# Reading a nanobody interface with a TetR family regulator

The target is a TetR family transcriptional regulator from Actinomycetota, possibly one domain of it: MRTPQQERSRATQQRLLDATVECLIEHGWSGTTTTLVAEKAGVSRGAQLHHYPTKAALVLAAVEHLAGRRAAEIRAEAASLPVRRLDRIVALLATAFTGPLYVAALEVWVAARTDPPLRAALVPLEARVGRELHRLAVDLLGADETQPGVRETVQATLDLLRGLGVANLLSDDGPRRRRILATWTANLATVLRPA

The starting binder is a nanobody (VHH): EVQLLESGGGLVQPGGSLRLSCAASGRTSYIYYMAWFRQAPGKERELVSEIYGLGITNYADSVKGRFTISRDNSKNTLYLQMNSLKPEDTAVYYCNARMSHWGKPKTYWGQGTLVTVSS

Folding the sequences together gives this model.
Amino acid sequence: MRTPQQERSRATQQRLLDATVECLIEHGWSGTTTTLVAEKAGVSRGAQLHHYPTKAALVLAAVEHLAGRRAAEIRAEAASLPVRRLDRIVALLATAFTGPLYVAALEVWVAARTDPPLRAALVPLEARVGRELHRLAVDLLGADETQPGVRETVQATLDLLRGLGVANLLSDDGPRRRRILATWTANLATVLRPA
Amino acid sequence: EVQLLESGGGLVQPGGSLRLSCAASGRTSYIYYMAWFRQAPGKERELVSEIYGLGITNYADSVKGRFTISRDNSKNTLYLQMNSLKPEDTAVYYCNARMSHWGKPKTYWGQGTLVTVSS
């Protein structure tokens, strides 16, 4: 059980991480500073430095923490579905690639390509987050990765959803995305069939 | 906090059409799912149609082909186009939204809008 002081500290961390995502969406990587984040979070500069002393520390903590929370939410939501059909699971997994956290992650990913210190810090985080997301997809899809092509098909599914999430940033073409996902879900069903 | 306000209900003859709207306000950027439910007198609330992020939709069998769900993200508004209405579609229609943020899913409901299909 957490003490009241531990609850305040977690609340402060949560405000800082949320403000970081908002800053990344609004200002991009280059326009985000720890000072701006502390200001937006309503947190003192000293408290911000205590929790996350650098921009990279703050941003990477936000991405990893919120990604883990989002994965847990998706798992819980899948457990509460009245019908566990493949198309419903794909729809739920797709939500990982929408919304403020996804936009923030994209900003960091793009920035890291031309920022070697950021890239060096981001690569191991992306590996951890990627493994967790893959395992989530395997579990929810009921995929048996000992069968030929199944692992690669799960990887391809996540890459497709990620790409559709990127397309969604500039264009709200829901009918097109529905058609693509319906086609892919049908293909996915044939690969995931027991032998 | 999210607030949902339905509108567009009313009295319509069998075979007619109505368009329901649900305006969402508050912290709407974290909404990943929206749906229409309905509850007829003396019956349990049932799912009518739902829409996920990326525009993925599903419909109850009883309304498939007659109802169309859509969402305008720029207006934070959910729509239900109801065509070929039948007396059995008479119900209070509720807007539902789910947020996915901070490790806790949250569910929100509107107050409902009455649809009556009667000669």

The site is mostly helical. The binder's CDR2 lies along a largely nonpolar stretch that includes target A91, A94, L164 and L181, bordered by R85, R88, R177 and R178. CDR1 reaches target E77 and T95, while CDR3 meets D18, R70 and E73. Residues are numbered sequentially along each chain, without an antibody numbering scheme.

All structures and binding effects here are computed, and none has been tested experimentally. Each trial makes one substitution in the parent, the best design up to that point.

## Trial 1: P105Y

Binder P105, in CDR3, grazes target E73. What happens with a tyrosine here?

Result: Predicted affinity decreases, and the parent stays. The variant cannot be placed on the target with confidence, so its contacts offer no explanation. Proline may help hold the loop in shape.

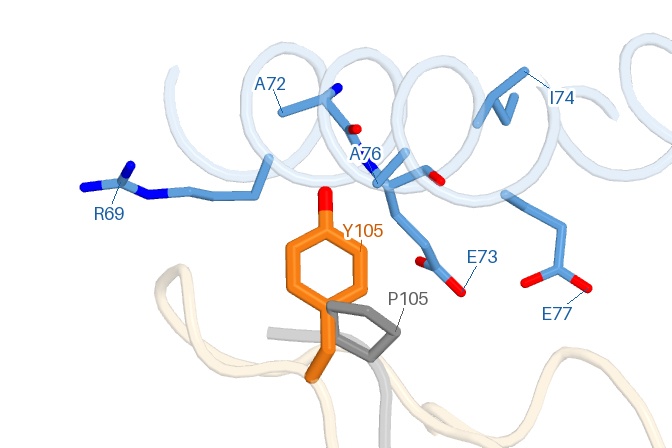
P105Y near target R69, E73 and E77, with the old side chain gray, the new one orange and target residues blue. Only one of the repeated predictions is pictured each time, with dashes for its possible hydrogen bonds; the description keeps to bonds found in a majority of the models.

## Trial 2: G55R

In CDR2, binder G55 forms a backbone hydrogen bond to target R178. How does arginine compare?

Result: The modelled interaction gets weaker, so G55 is kept. No reliable binding arrangement emerges. A long, positive side chain could crowd the turn or repel R178, but both ideas are conjecture.

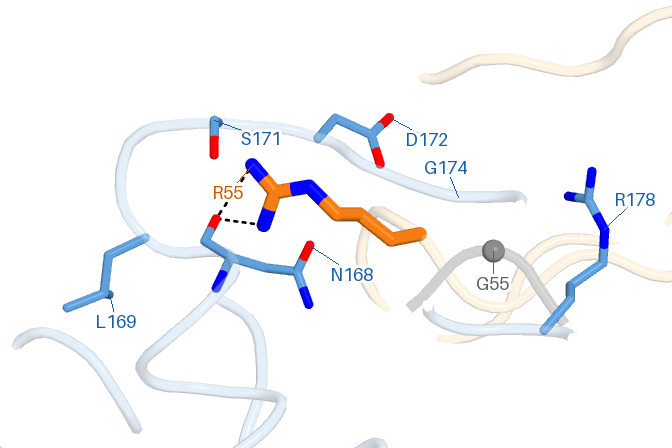
G55R with target N168, D172 and R178.

## Trial 3: W102L

Binder W102, in CDR3, rests against target D18. What does the smaller leucine do?

Result: Predicted affinity increases, and W102L is carried forward. Leucine still meets D18 and also reaches target V21 and E22. A compact, branched nonpolar side chain probably fits this helix face better than a broad ring.

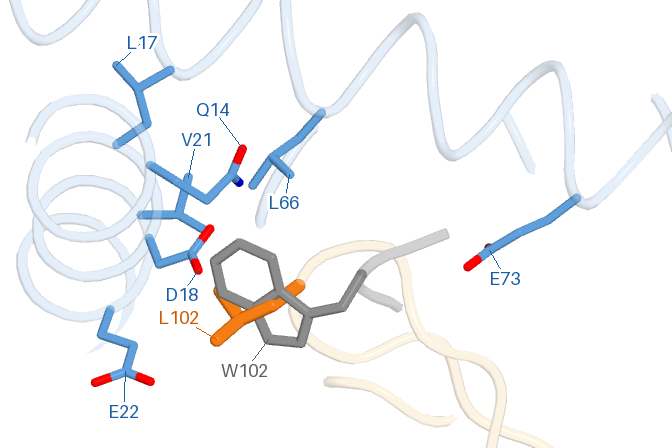
W102L beside target D18, V21 and E22.

## Trial 4: N58F

Binder N58, in CDR2, hydrogen-bonds to target R85. What follows from exchanging its amide for a phenyl ring?

Result: The modelled interaction gets much stronger, and this variant becomes the parent. F58 gives up the hydrogen bond and lies against target D87, R88 and A91. Even charged residues have nonpolar carbons, and covering these along with A91 appears to be worth more than the polar link.

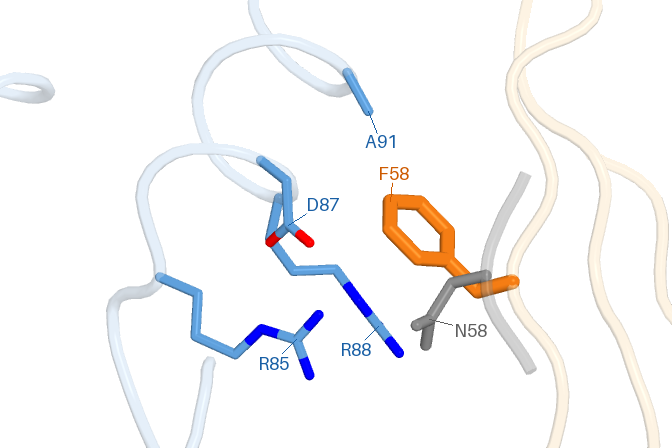
N58F among target R85, D87, R88 and A91.

## Trial 5: T57I

Binder T57, in CDR2, leans on target R178. Does it matter if isoleucine takes its place?

Result: Predicted affinity is essentially unchanged, and T57 stays. Isoleucine makes the same contact, suggesting that either branched side chain serves and that the threonine hydroxyl contributes little.

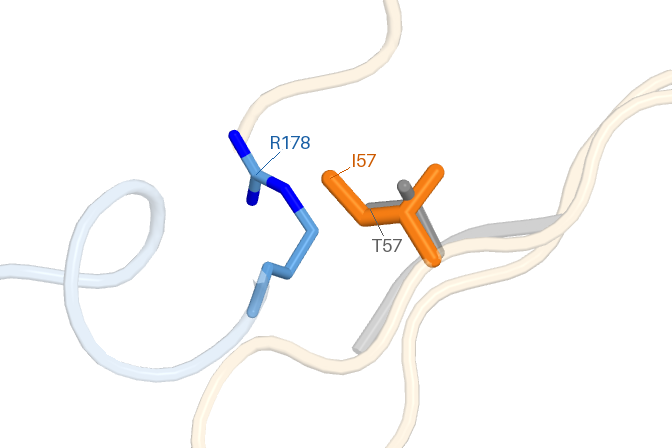
T57I next to target R178.

## Trial 6: L54H

Binder L54, in CDR2, nestles among target A94, T98, L164, N168 and R177, and its backbone hydrogen-bonds to R177. How does histidine fare?

Result: Predicted affinity decreases sharply, so leucine is retained. H54 keeps most of these contacts, loses N168, touches target L181 and adds a hydrogen bond to the backbone of target L161. The contact pattern alone does not explain so large a loss. Burying a polar ring in a largely nonpolar pocket may cost more than the new bond returns.

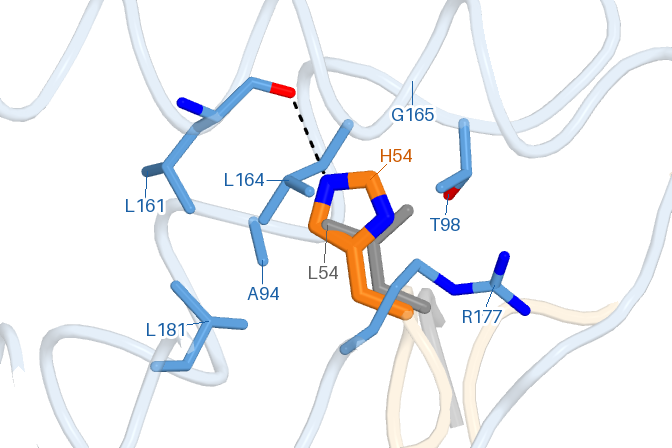
L54H amid target A94, T98, L161, L164, R177 and L181.

## Trial 7: K104R

Binder K104, in CDR3, hydrogen-bonds to target E73 through its backbone. What is the effect of arginine, another positive residue?

Result: The modelled interaction holds about level, and the parent is unchanged. R104 keeps the backbone bond and forms a salt bridge with target D18, but it also lies against the positive target R69. Attraction and repulsion may roughly cancel.

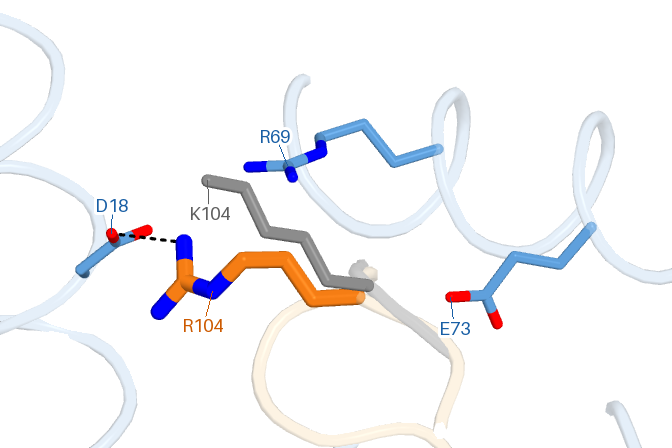
K104R with target D18, R69 and E73.

## Trial 8: G103N

Binder G103, in CDR3, only brushes target L66, R69 and E73. What happens when it becomes asparagine?

Result: The modelled interaction weakens, and glycine stays. N103 hydrogen-bonds to D18 and R69 and rests against R69, while binder K104 loses its backbone bond to E73. The added side chain seems to gain its contacts at the expense of the loop's fit.

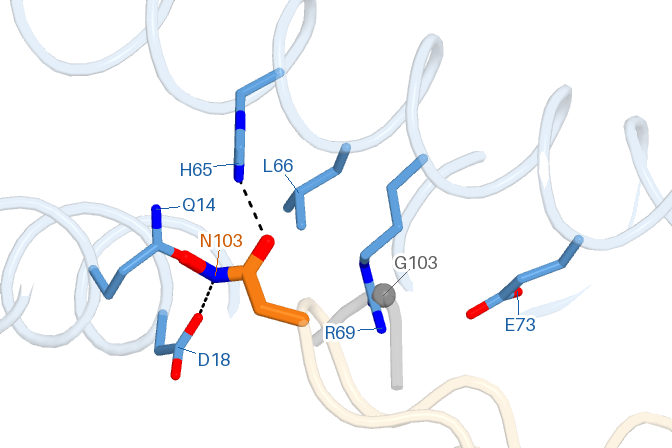
G103N near target D18, L66, R69 and E73.

## Trial 9: L102R

In the parent, binder L102 touches target D18 and V21, with a backbone hydrogen bond to target R69. How does a positive arginine do here?

Result: Predicted affinity decreases, so L102 remains. Arginine forms a salt bridge with D18 but loses the V21 contact and the R69 bond. Elsewhere, binder H101 and G103 gain backbone bonds to target E73, and binder P105 meets target E77. These gains apparently fail to replace leucine's nonpolar fit.

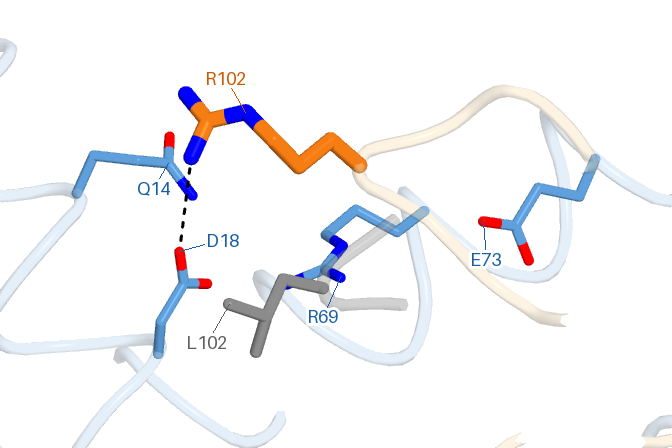
L102R near target D18, R69 and E73, with the old binder overlaid on the new pose.

## Trial 10: L102Q

The parent's L102 again starts against target D18 and V21, its backbone bonded to R69. What about glutamine, polar but uncharged?

Result: The modelled interaction gets weaker, and the parent stands. Q102 merely skims target R69 and E73. Binder R98 gains contact with target E77, while binder L54 loses its packing against target R177. Together with tryptophan and arginine, this suggests that position 102 needs both modest size and nonpolar character.

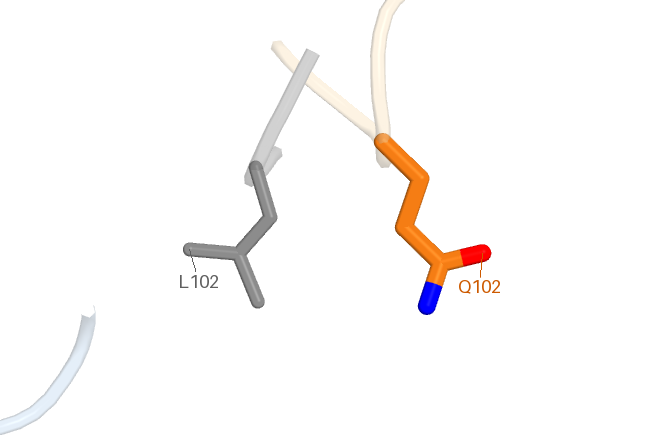
L102Q with the old binder overlaid on the new pose and no target residue close enough to draw.

## Trial 11: Y33V

Binder Y33, in CDR1, has no persistent contact with the target. What does shrinking it to valine do?

Result: Predicted affinity hardly moves, and Y33 is kept. Valine makes no lasting contact either, although binder L54 now touches target L181. Position 33 seems to contribute little directly.

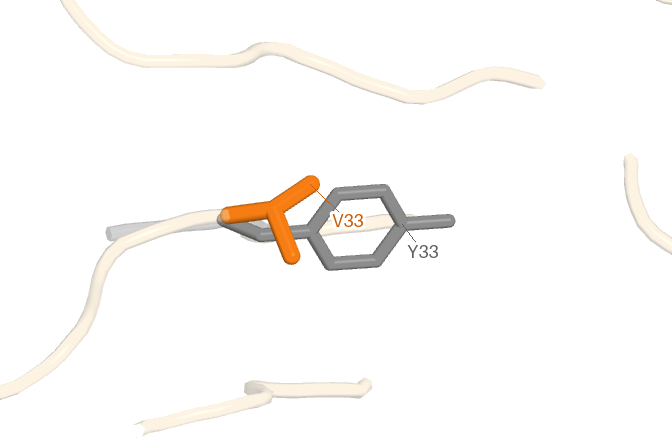
Y33V, with no target residue near enough to be shown.

## Trial 12: I56P

Binder I56, in CDR2, sits against target A91 and L181. What happens with proline, whose ring closes onto the backbone?

Result: Predicted affinity increases, and I56P joins the parent. Proline keeps both contacts. Binder Y52 gains contact with target T95, and framework N73 gains a backbone hydrogen bond to target D172. Less favorably, binder D72 approaches the like-charged D172 and L54 loses its packing against target R177. Proline may steady CDR2 in a shape that seats its neighbors better overall.

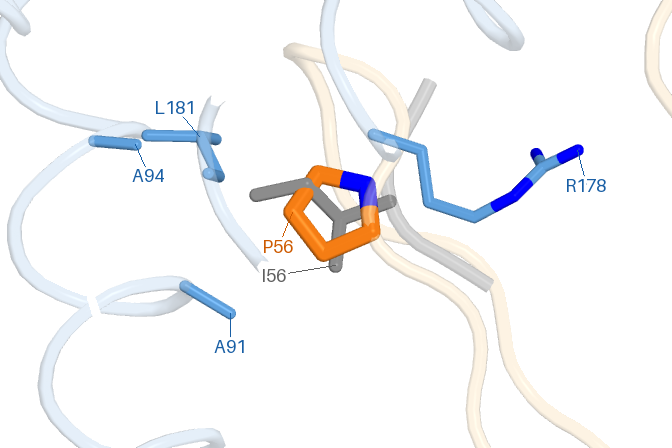
I56P with target A91, A94, R178 and L181.

## Trial 13: K104R

With P56 in place, binder K104 still makes its backbone bond to target E73. How does arginine compare in this parent?

Result: Again the modelled interaction is about the same, and lysine stays. R104 preserves the E73 bond and pairs with target D18 while sitting near the like-charged R69. As before, the salt bridge may be offset by its surroundings.

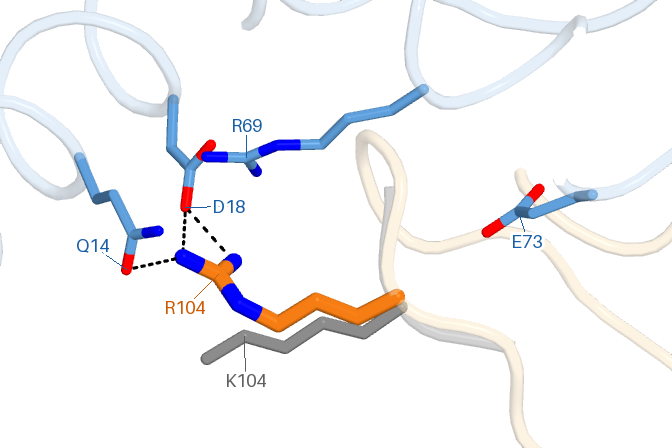
K104R in the P56 parent, beside target D18, R69 and E73.

## Trial 14: S29D

Binder S29, in CDR1, makes glancing contact with target G99 and P100. What does a negative aspartate change?

Result: There is no clear shift in predicted affinity, so S29 remains. D29 settles against P100 but finds no charged partner, which may be why the closer contact counts for little.

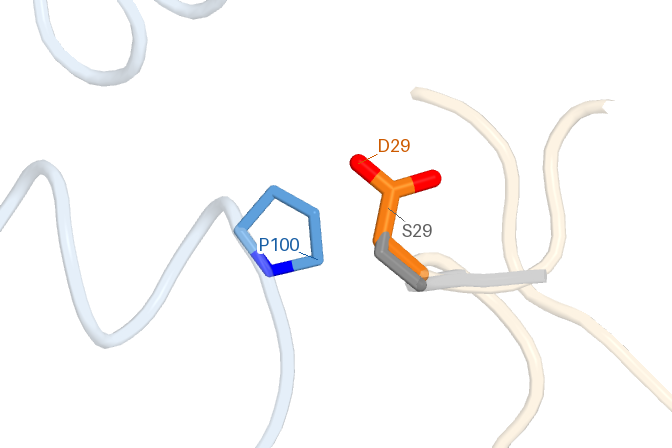
S29D beside target P100.

## Trial 15: Y52R

Binder Y52, in CDR2, covers target A91, L92 and T95. How does arginine perform in its place?

Result: The modelled interaction gets far weaker, and tyrosine is retained. The variant's position on the target is too uncertain to read contacts from. A flexible, charged side chain is plausibly a poor replacement for a ring on this mostly nonpolar patch.

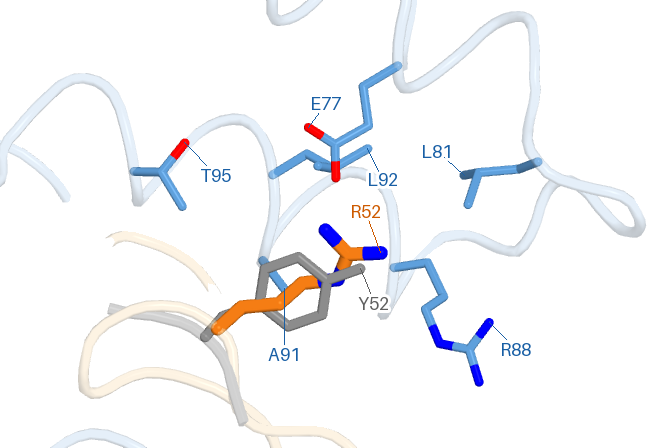
Y52R overlaid on the earlier design's pose, near target R88, A91, L92 and T95.

## Trial 16: Y30S

Binder Y30, in CDR1, lies against target P100. What happens when it is trimmed to serine?

Result: Predicted affinity stays about where it was, and the parent keeps Y30. Serine hardly reaches P100, so the ring's contact there appears to be dispensable.

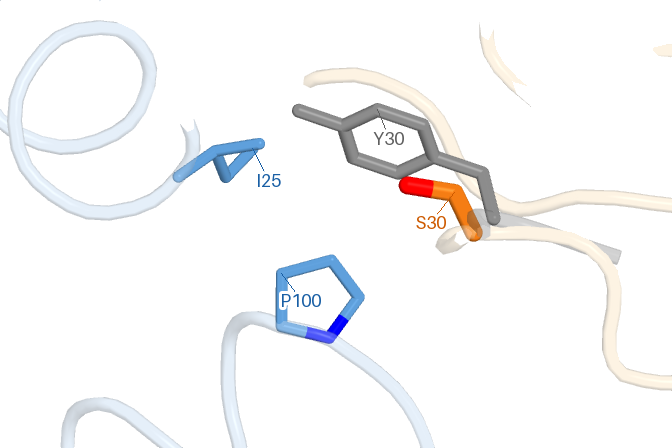
Y30S with target I25 and P100.

## Trial 17: F58N

Binder F58 rests on target D87, R88 and A91. What does restoring the original asparagine do now that P56 is present?

Result: Predicted affinity decreases, so F58 stays. N58 recovers the hydrogen bond to target R85 but gives up the ring's packing. This agrees with trial 4 and supports the inference that surface coverage matters more here than that bond.

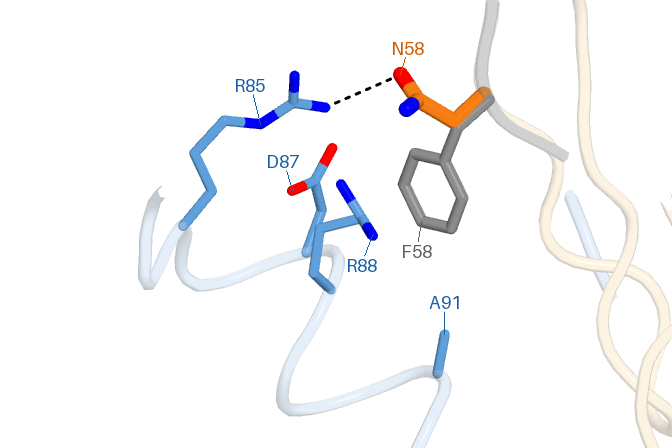
F58N among target R85, D87, R88 and A91.

## Trial 18: L54E

Binder L54 contacts target A94, T98, L164 and N168, with its backbone bonded to R177. How does a negative glutamate fare?

Result: The modelled interaction weakens, and leucine is kept. E54 retains the backbone bond and hydrogen-bonds to N168, but it loses the pocket packing and comes near the negative target D172.

The binder also shifts. Its Y30 hydrogen-bonds to target T98, its Y52 trades target T95 for L81 and R88, and its G55 and T57 lose their hold on target R178. As with histidine, a polar group seems ill suited to leucine's pocket.

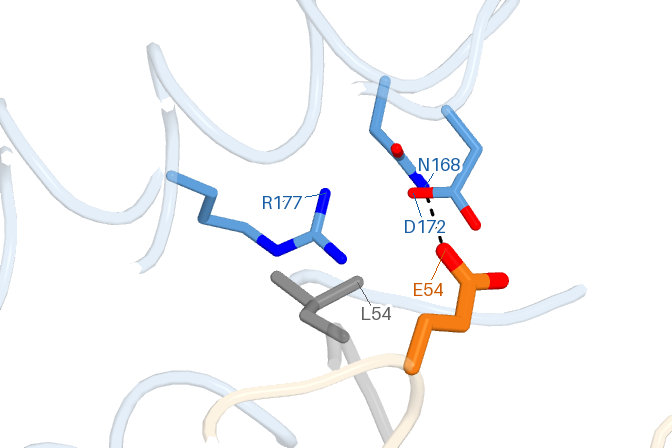
L54E near target N168, D172 and R177, with the old binder overlaid on the new pose.

## The final design

The best design comes from trial 12 and carries W102L, N58F and I56P: EVQLLESGGGLVQPGGSLRLSCAASGRTSYIYYMAWFRQAPGKERELVSEIYGLGPTFYADSVKGRFTISRDNSKNTLYLQMNSLKPEDTAVYYCNARMSHLGKPKTYWGQGTLVTVSS

Its predicted affinity is much higher than that of the starting design, and its interface is modelled with confidence.

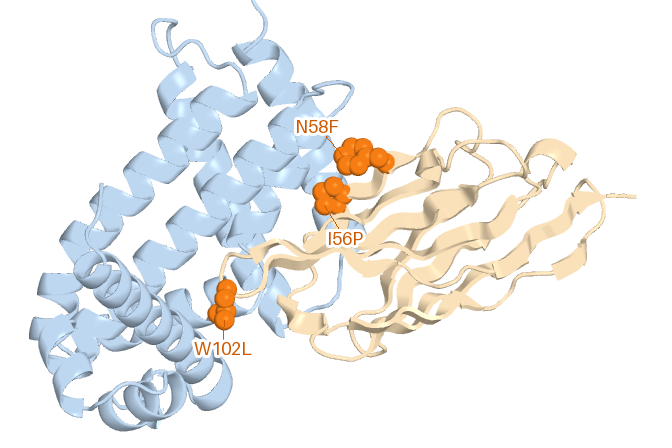
The whole final complex, with the target pale blue, the binder pale orange and the side chains that differ from the start as orange spheres.

## What this target wants from a binder

The predictions favor a CDR2 built on nonpolar fit. That means tyrosine at 52 over target A91, L92 and T95, leucine at 54 in the pocket by A94 and L164, and phenylalanine at 58 against D87, R88 and A91. Glycine at 55 and proline at 56 appear to suit the loop's shape.

In CDR3, they favor a compact nonpolar leucine at 102 against target D18, V21 and E22, with glycine at 103 and proline at 105. Modelled polar links surround these contacts, though the trials do not isolate their value: binder E50 with target R88, Y32 and R98 with E77, S100 and the K104 backbone with E73, and N73 with D172. Positions 29, 30, 33, 57 and 104 tolerate the substitutions tried.

The predictions argue against polar or charged replacements at 54 and 102, arginine at 52 or 55, asparagine at 58 or 103, and tyrosine at 105. On this surface, a new hydrogen bond or salt bridge is not expected to help if it costs nonpolar packing or disturbs a loop's fit.